Fitting a nanobody to the helical face of HPr

The surface this nanobody covers on HPr, a phosphocarrier protein from Planctomycetaceae, is mostly helical. Leucine, isoleucine and tyrosine side chains form an oily patch, bordered by arginines, a glutamate and short loops.

The target sequence is: MQESVCRQNVTVKMKQGLHLRPISEIVRISRNYACDFKISNGSRSGNAKEIYDLLELKAMPETELVLEANGDDANKLIEEIVSFFESGYKKFEETIDPSD

The starting nanobody is: QVQLVESGGGLVQAGGSLRLSCGASGTSVDDVLIGWYRQASGKQRELVASIFFDGITEYADSVKGRFTISRDNAKNTVYLQMNSLKPEDTAVYYCKAIQDEGGLFLAYWGQGTQVTVSS

A model of the two together, with the target as the first chain:
């Protein structure tokens, strides 16, 4: 039997790149799932459940990252992470003053 | 200017406990990623534990279940509670802060504090 492997590309849309706050949210999401989850930036790769691994990706704005998850819940994890890179990241951009 | 000062190291028998402190100035400890590293004689410095502002923690496999990292924002201090100490925990322990300046990660280190665990 072949294990389920989910692979998807995402683009870093954060204006500051993959900085510490979005990294912590990715780790928090990833830790809700038991499957293996790896993110790659070219030759750099890391366990997406570890903050320091994602910090070492050094992903700049507009970088394309490869998501790879392996396990029973891999599809659901990838969907959540893709949703984060498409829209959920916006809460970690510079906050607009509410009085604007 | 971020500055970090470690304290609490010393000599302890195997099975004992120590609590290390990392006092910070020039930043709030809840605005940075703070980690404890250790360097045994003749070895590379290795991450032991880290804590982020939202409470996410990480531990090296070798210390999981024995060490606990915590933060006291009122004292601007991060602690490493080390229980069930083993001789292989003997090392200089360093506090490191990583500041995020728009995706640029700036690292600051303390001076280190010696921990020696005798058998």
């Amino acid at each position: 039997m072949q294990e389920s492997v989910c692979r998807q590309n995402v683009t870093v849309k954060m204006k500051q790149g993959l900085h510490l706050r979005p990294i912590s949210e990715i780790v928090r999401i990833s830790r809700n799932y038991a499957c293996d989850f790896k993110i790659s930036n070219g030759s750099r790769s890391g366990n997406a459940k570890e903050i320091y691994d994602l910090l070492e990706l050094k992903a700049m704005p507009e970088t394309e990252l490869v998501l790879e998850a392996n396990g029973d819940d891999a599809n659901k994890l990838i969907e959540e992470i893709v949703s984060f890179f498409e829209s959920g990241y916006k809460k970690f951009e510079e906050t607009i003053d509410p009085s604007d | 200017q971020v500055q970090l000062v470690e304290s609490g190291g010393g000599l302890v028998q195997a099975g004992g406990s120590l609590r290390l402190s990392c006092g910070a100035s020039g930043t709030s400890v809840d605005d940075v990623l703070i980690g404890w590293y250790r360097q045994a004689s003749g070895k590379q410095r290795e991450l032991v534990a880290s804590i982020f502002f939202d409470g996410i923690t990480e531990y090296a496999d070798s210390v999981k279940g024995r060490f606990t990292i915590s933060r006291d924002n009122a004292k601007n201090t991060v602690y490493l509670q080390m229980n069930s100490l083993k001789p292989e925990d003997t090392a200089v322990y360093y506090c490191k802060a990583i500041q995020d300046e728009g995706g640029l990660f700036l690292a600051y280190w303390g001076q280190g504090t010696q921990v020696t665990v005798s058998s």

Residues are numbered sequentially along each chain, without an antibody numbering scheme. Every structure and binding effect here comes from computer prediction, and none has been measured. Mutations are always in the binder, and each variant is compared with the current lead, initially the starting design.

The first variant combines I56->W and D100->Y. I56 rests against HPr's R28 and I51, while D100 hydrogen-bonds to the backbone of HPr's L20. This sequence is predicted to bind far more loosely. The model cannot place it confidently, perhaps because the large rings crowd the interface.

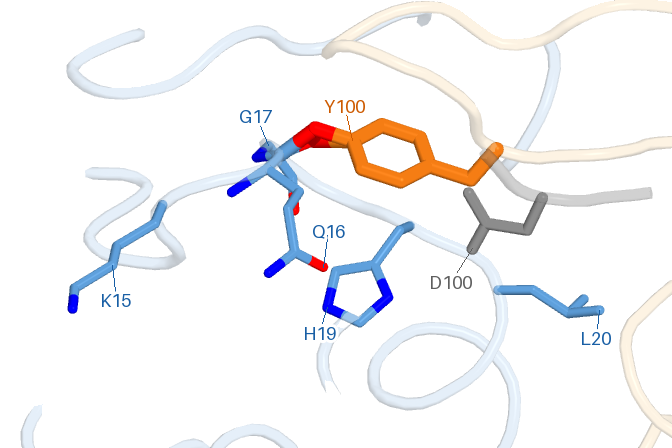
D100->Y near HPr's H19 and L20, with the old side chain gray, the new one orange and target residues blue. The close-ups each come from a single predicted structure, whose polar contacts are dashed; the text goes by what most predictions agree on, which may be fewer bonds.

Next come L33->T and G103->R. CDR1's L33 lies on the target's L20 and Y52, and CDR3's G103 grazes its Q16 and H19. The pair is predicted to reduce affinity sharply. No reliable complex emerges, though a small polar threonine plausibly covers the oily patch less well than leucine.

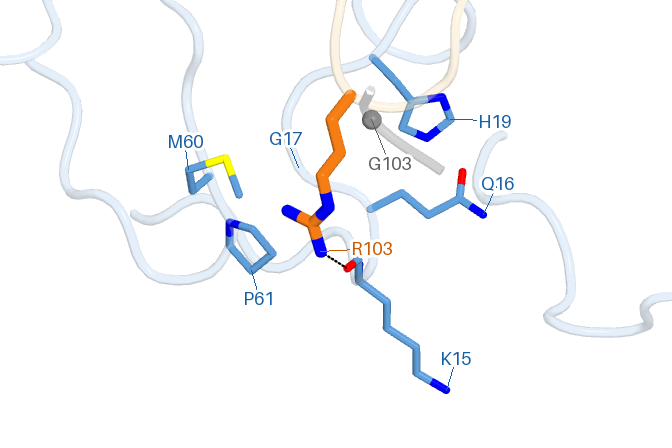
G103->R beside HPr's Q16, H19, M60 and P61.

I56->S and T57->Y change neighbors in CDR2, where I56 touches HPr's R28 and I51 and T57 makes a backbone hydrogen bond to its R31. The modelled interface binds far worse. Its arrangement is uncertain, so the loss of isoleucine's nonpolar bulk is only a possible cause.

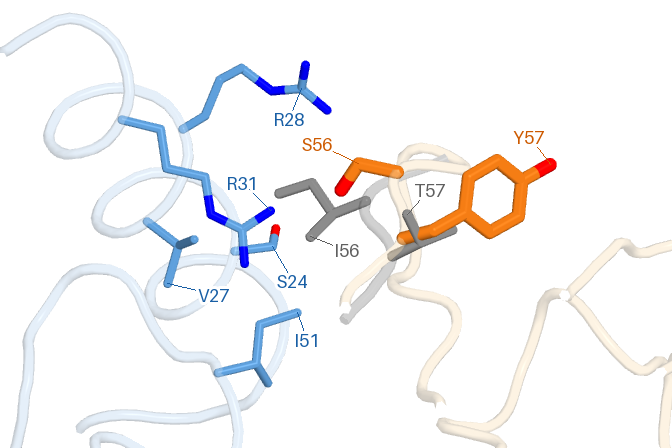
I56->S and T57->Y, overlaid on the earlier design's pose, near HPr's R28, R31 and I51.

G103->T and F105->M alter CDR3. G103 only skims the target, but F105 sits against its H19, L20 and L55. With these mutations, the binder is expected to bind less strongly. Again there is no dependable pose, although flexible methionine may be a poor substitute for a flat ring.

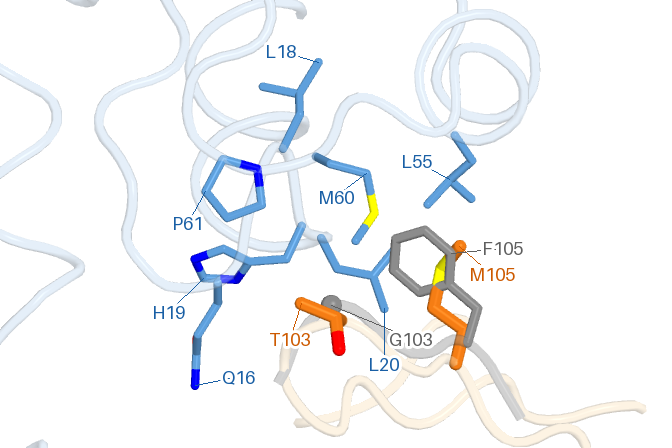
F105->M and G103->T near HPr's Q16, H19, L20 and L55.

Another variant pairs D54->E with G103->L, the glycine that brushes HPr's Q16 and H19. D54 hydrogen-bonds to the target's S24 and forms a salt bridge with its R28. Predicted binding is far tighter, and this becomes the current lead. L103 now reaches HPr's Q16, M60 and P61, while E54 hardly meets R28. The binder's D30 and D31 also engage HPr's R21. Leucine's new nonpolar contact is the likelier benefit, though the pair cannot be separated.

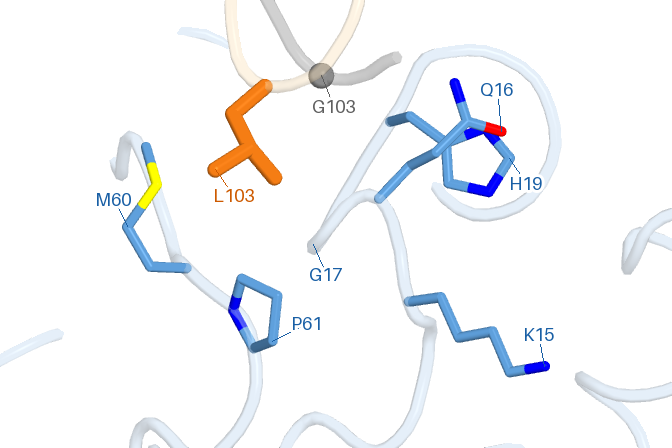
G103->L beside HPr's Q16, M60 and P61.

On that lead, S50->A and F52->L trim CDR2. S50 touches HPr's Y52, and F52 spans its L20, I23, S24 and I51. The prediction is higher affinity, and both mutations carry forward. A50 keeps the tyrosine contact and L52 retains the target's S24 and I51, while the binder's L33 and I98 gain HPr's L20 and L55, respectively. Smaller nonpolar side chains may let the surfaces settle closer.

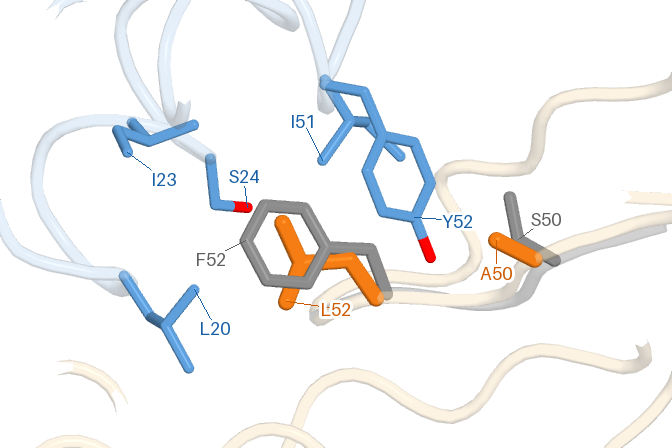
F52->L and S50->A against HPr's L20, S24, I51 and Y52.

L33->V and F105->G come next. L33 covers the target's L20, I51 and Y52, and F105 its H19, L20 and L55. In the model, this interface binds far worse. V33 no longer reaches HPr's Y52, and G105 makes no lasting contact. The binder's K96 and I98 pick up that tyrosine, but apparently cannot make up for so much lost hydrophobic surface.

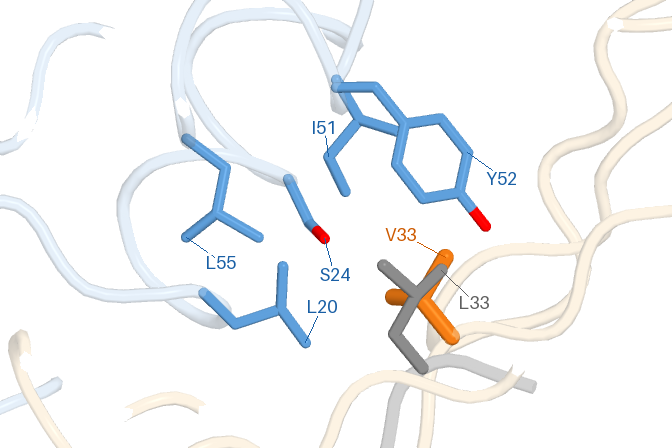
L33->V near HPr's L20, I51 and Y52.

I56->L and E58->Q return to CDR2. I56 touches HPr's S24, R28 and I51. E58 hydrogen-bonds to the backbone of that isoleucine and lies near the target's E50, another negative charge. This binder is predicted to bind more strongly and becomes the current lead. L56 adds HPr's V27, while Q58 hydrogen-bonds to its E50 and the backbones of its I51 and Y52. Swapping an acid for an amide probably turns repulsion into attraction, though the leucine may contribute too.

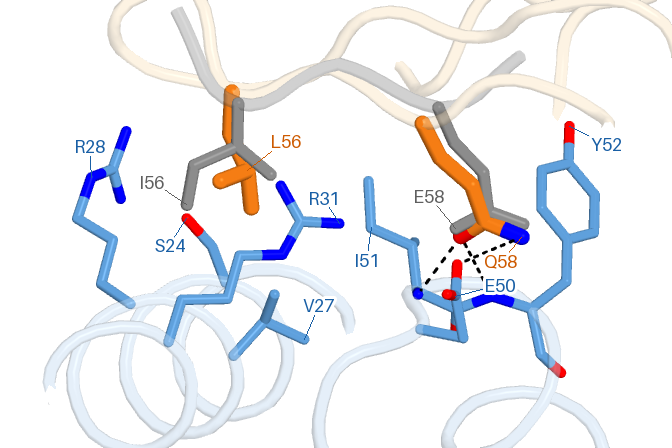
E58->Q and I56->L near HPr's V27, E50, I51 and Y52.

L52->F and Q58->Y put rings in place of the leucine on HPr's L20, S24 and I51 and the glutamine bonded around its E50. Computed binding is far looser. F52 shifts to the target's I51 and Y52, and Y58 touches E50 without the hydrogen bonds. Earlier leads accommodated F52, so losing the glutamine looks the more likely cause.

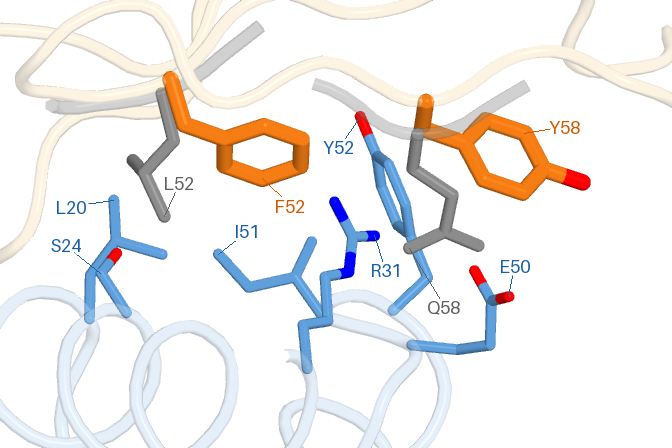
Q58->Y and L52->F near HPr's L20, E50, I51 and Y52.

The following variant has L52->Y, replacing the leucine on HPr's L20, S24 and I51, and G102->L, at a glycine that grazes its Q16. A large drop in affinity is predicted. Y52 of the binder hydrogen-bonds to HPr's R21 but leaves I51, and L102 settles against Q16. The salt bridge from the binder's E54 to R21 disappears, suggesting that the new contacts come at the expense of better ones.

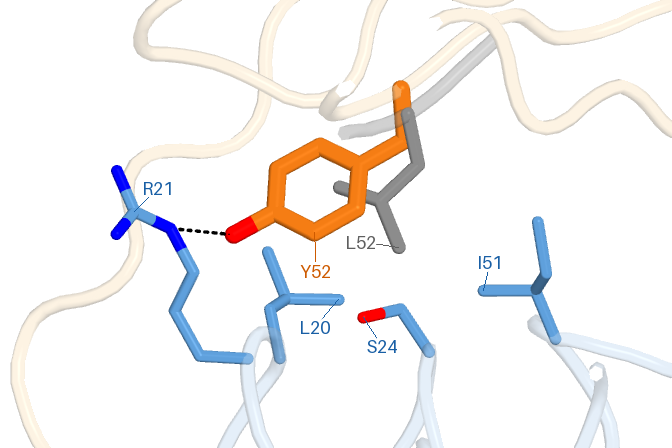
L52->Y among HPr's L20, R21, S24 and I51.

Q58->P and I98->V change the glutamine bonded to HPr's E50, I51 and Y52 and the isoleucine resting on its Y52 and L55. The resulting interface is predicted to bind far worse. P58 only brushes the target's R31, and V98 trades the tyrosine for HPr's L20. Proline cannot donate hydrogen bonds, which may explain much of the loss.

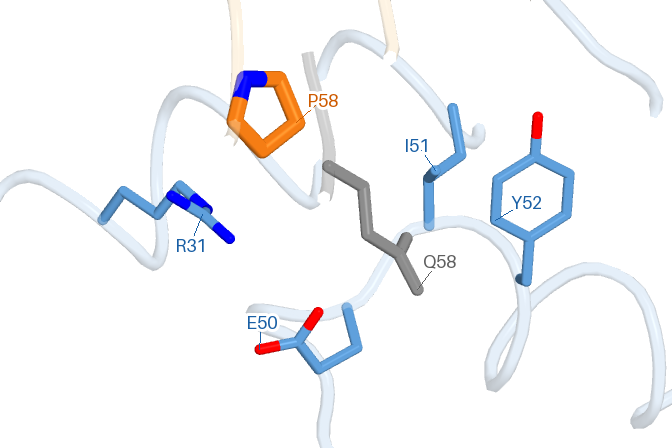
Q58->P near HPr's R31, E50, I51 and Y52.

Next are L56->T and D100->S. L56 lies across HPr's S24, V27, R28 and I51, and D100 touches its H19 and L20. This binder is expected to bind much less strongly. S100 keeps the hydrogen bond to the target's L20 backbone but gives up the packing, and T56 makes only glancing contacts. Both side chains seem too short to fill their places.

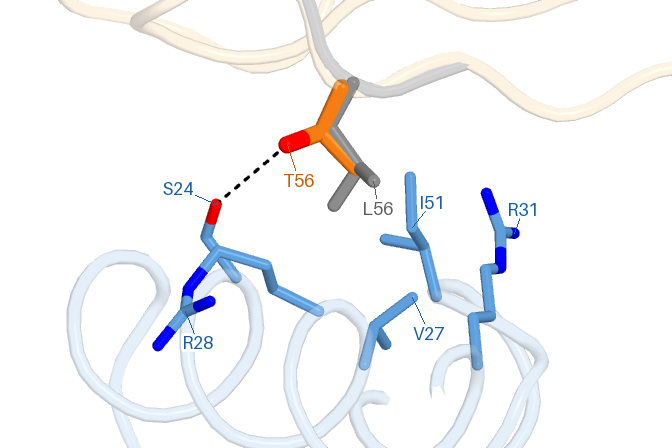
L56->T beside HPr's S24, V27, R28 and I51.

I34->M and G55->N change residues with no persistent target contact. Predicted tightness is about the same, and the current lead stays. Neither replacement engages HPr, which probably explains the indifference.

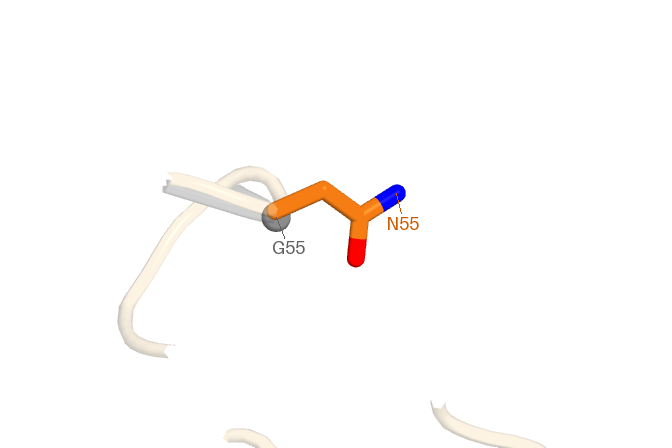
G55->N, with no target residue close enough to draw.

L52->H and G55->E pair the leucine on HPr's L20, S24 and I51 with that same noncontacting glycine. The computed affinity falls sharply. H52 touches the same residues and E55 stays clear of the target, though the binder's E54 loses its salt bridge to HPr's R21. The contacts explain little, but polar histidine may be unwelcome on this oily spot.

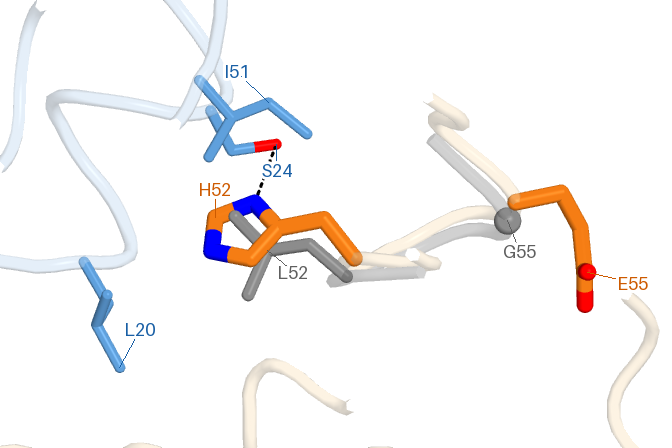
L52->H and G55->E, shown with HPr's L20, S24 and I51.

L33->T is tried again, now with G102->Y. L33 covers HPr's L20, I51 and Y52, while G102 skims its Q16. The predicted interface binds far worse, and its pose is unresolved. Every variant that shrinks L33 has fared badly, which suggests the leucine matters, although each carried a second mutation.

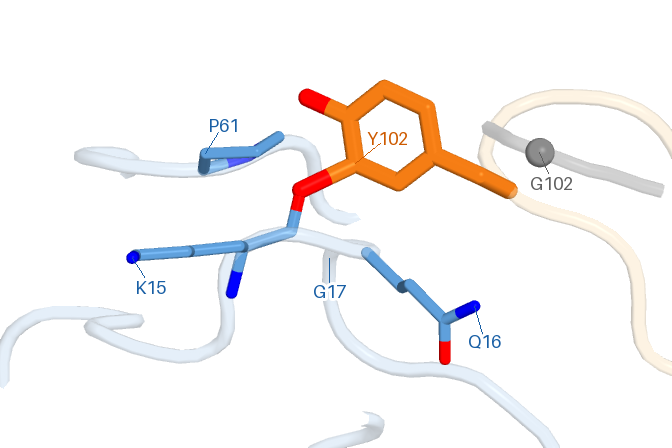
G102->Y near HPr's K15, Q16, G17 and P61.

G55->D and L103->Y change the glycine that stays off the target and the leucine on HPr's Q16, M60 and P61. Binding strength is predicted to be essentially unchanged, so neither is kept. Y103 covers the same residues, and D55 just grazes HPr's R28. This loop patch apparently accepts a ring as readily as a leucine.

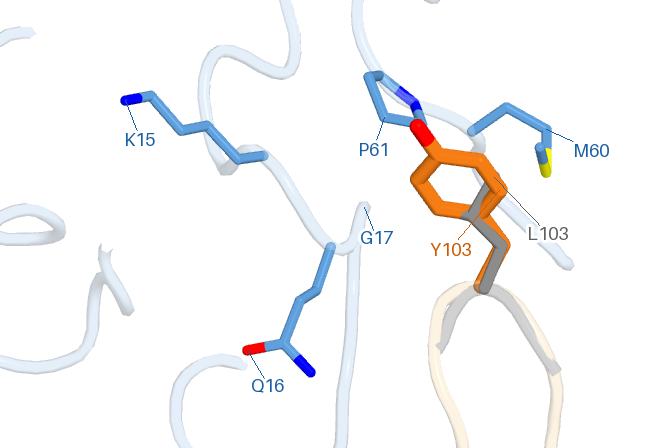
L103->Y against HPr's Q16, M60 and P61.

The best design carries S50->A, F52->L, D54->E, I56->L, E58->Q and G103->L. It has a confidently modelled interface and is predicted to bind far better than the start.

Its sequence is: QVQLVESGGGLVQAGGSLRLSCGASGTSVDDVLIGWYRQASGKQRELVAAILFEGLTQYADSVKGRFTISRDNAKNTVYLQMNSLKPEDTAVYYCKAIQDEGLLFLAYWGQGTQVTVSS

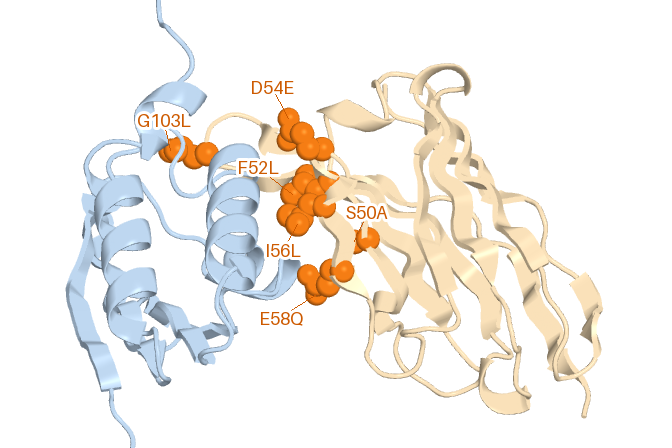
The whole final complex, with HPr pale blue, the nanobody pale orange and the mutated side chains as orange spheres.

The predictions favor a binder that covers HPr's L20, I51, Y52 and L55 with well-fitted nonpolar side chains: leucines at binder positions 33, 52 and 56, isoleucine at 98, phenylalanine at 105 and a small alanine at 50. The binder's framework Y37 and L47 help enclose the target's tyrosine. At position 103, leucine or tyrosine can reach the target's loops at Q16, M60 and P61.

Around that core, the predictions favor neutral glutamine at binder position 58 facing HPr's E50, glutamate at 54 pairing with its R21 and R28, and aspartate at 100 bonding to its L20 backbone. They argue against shrinking the core side chains, putting polar rings at 52, or placing an acid, proline or tyrosine at 58. Bulk at 102 appears only in weaker predicted binders, while changes at 34 and 55 offer no gain. Because mutations came in pairs, each single-position preference remains an inference.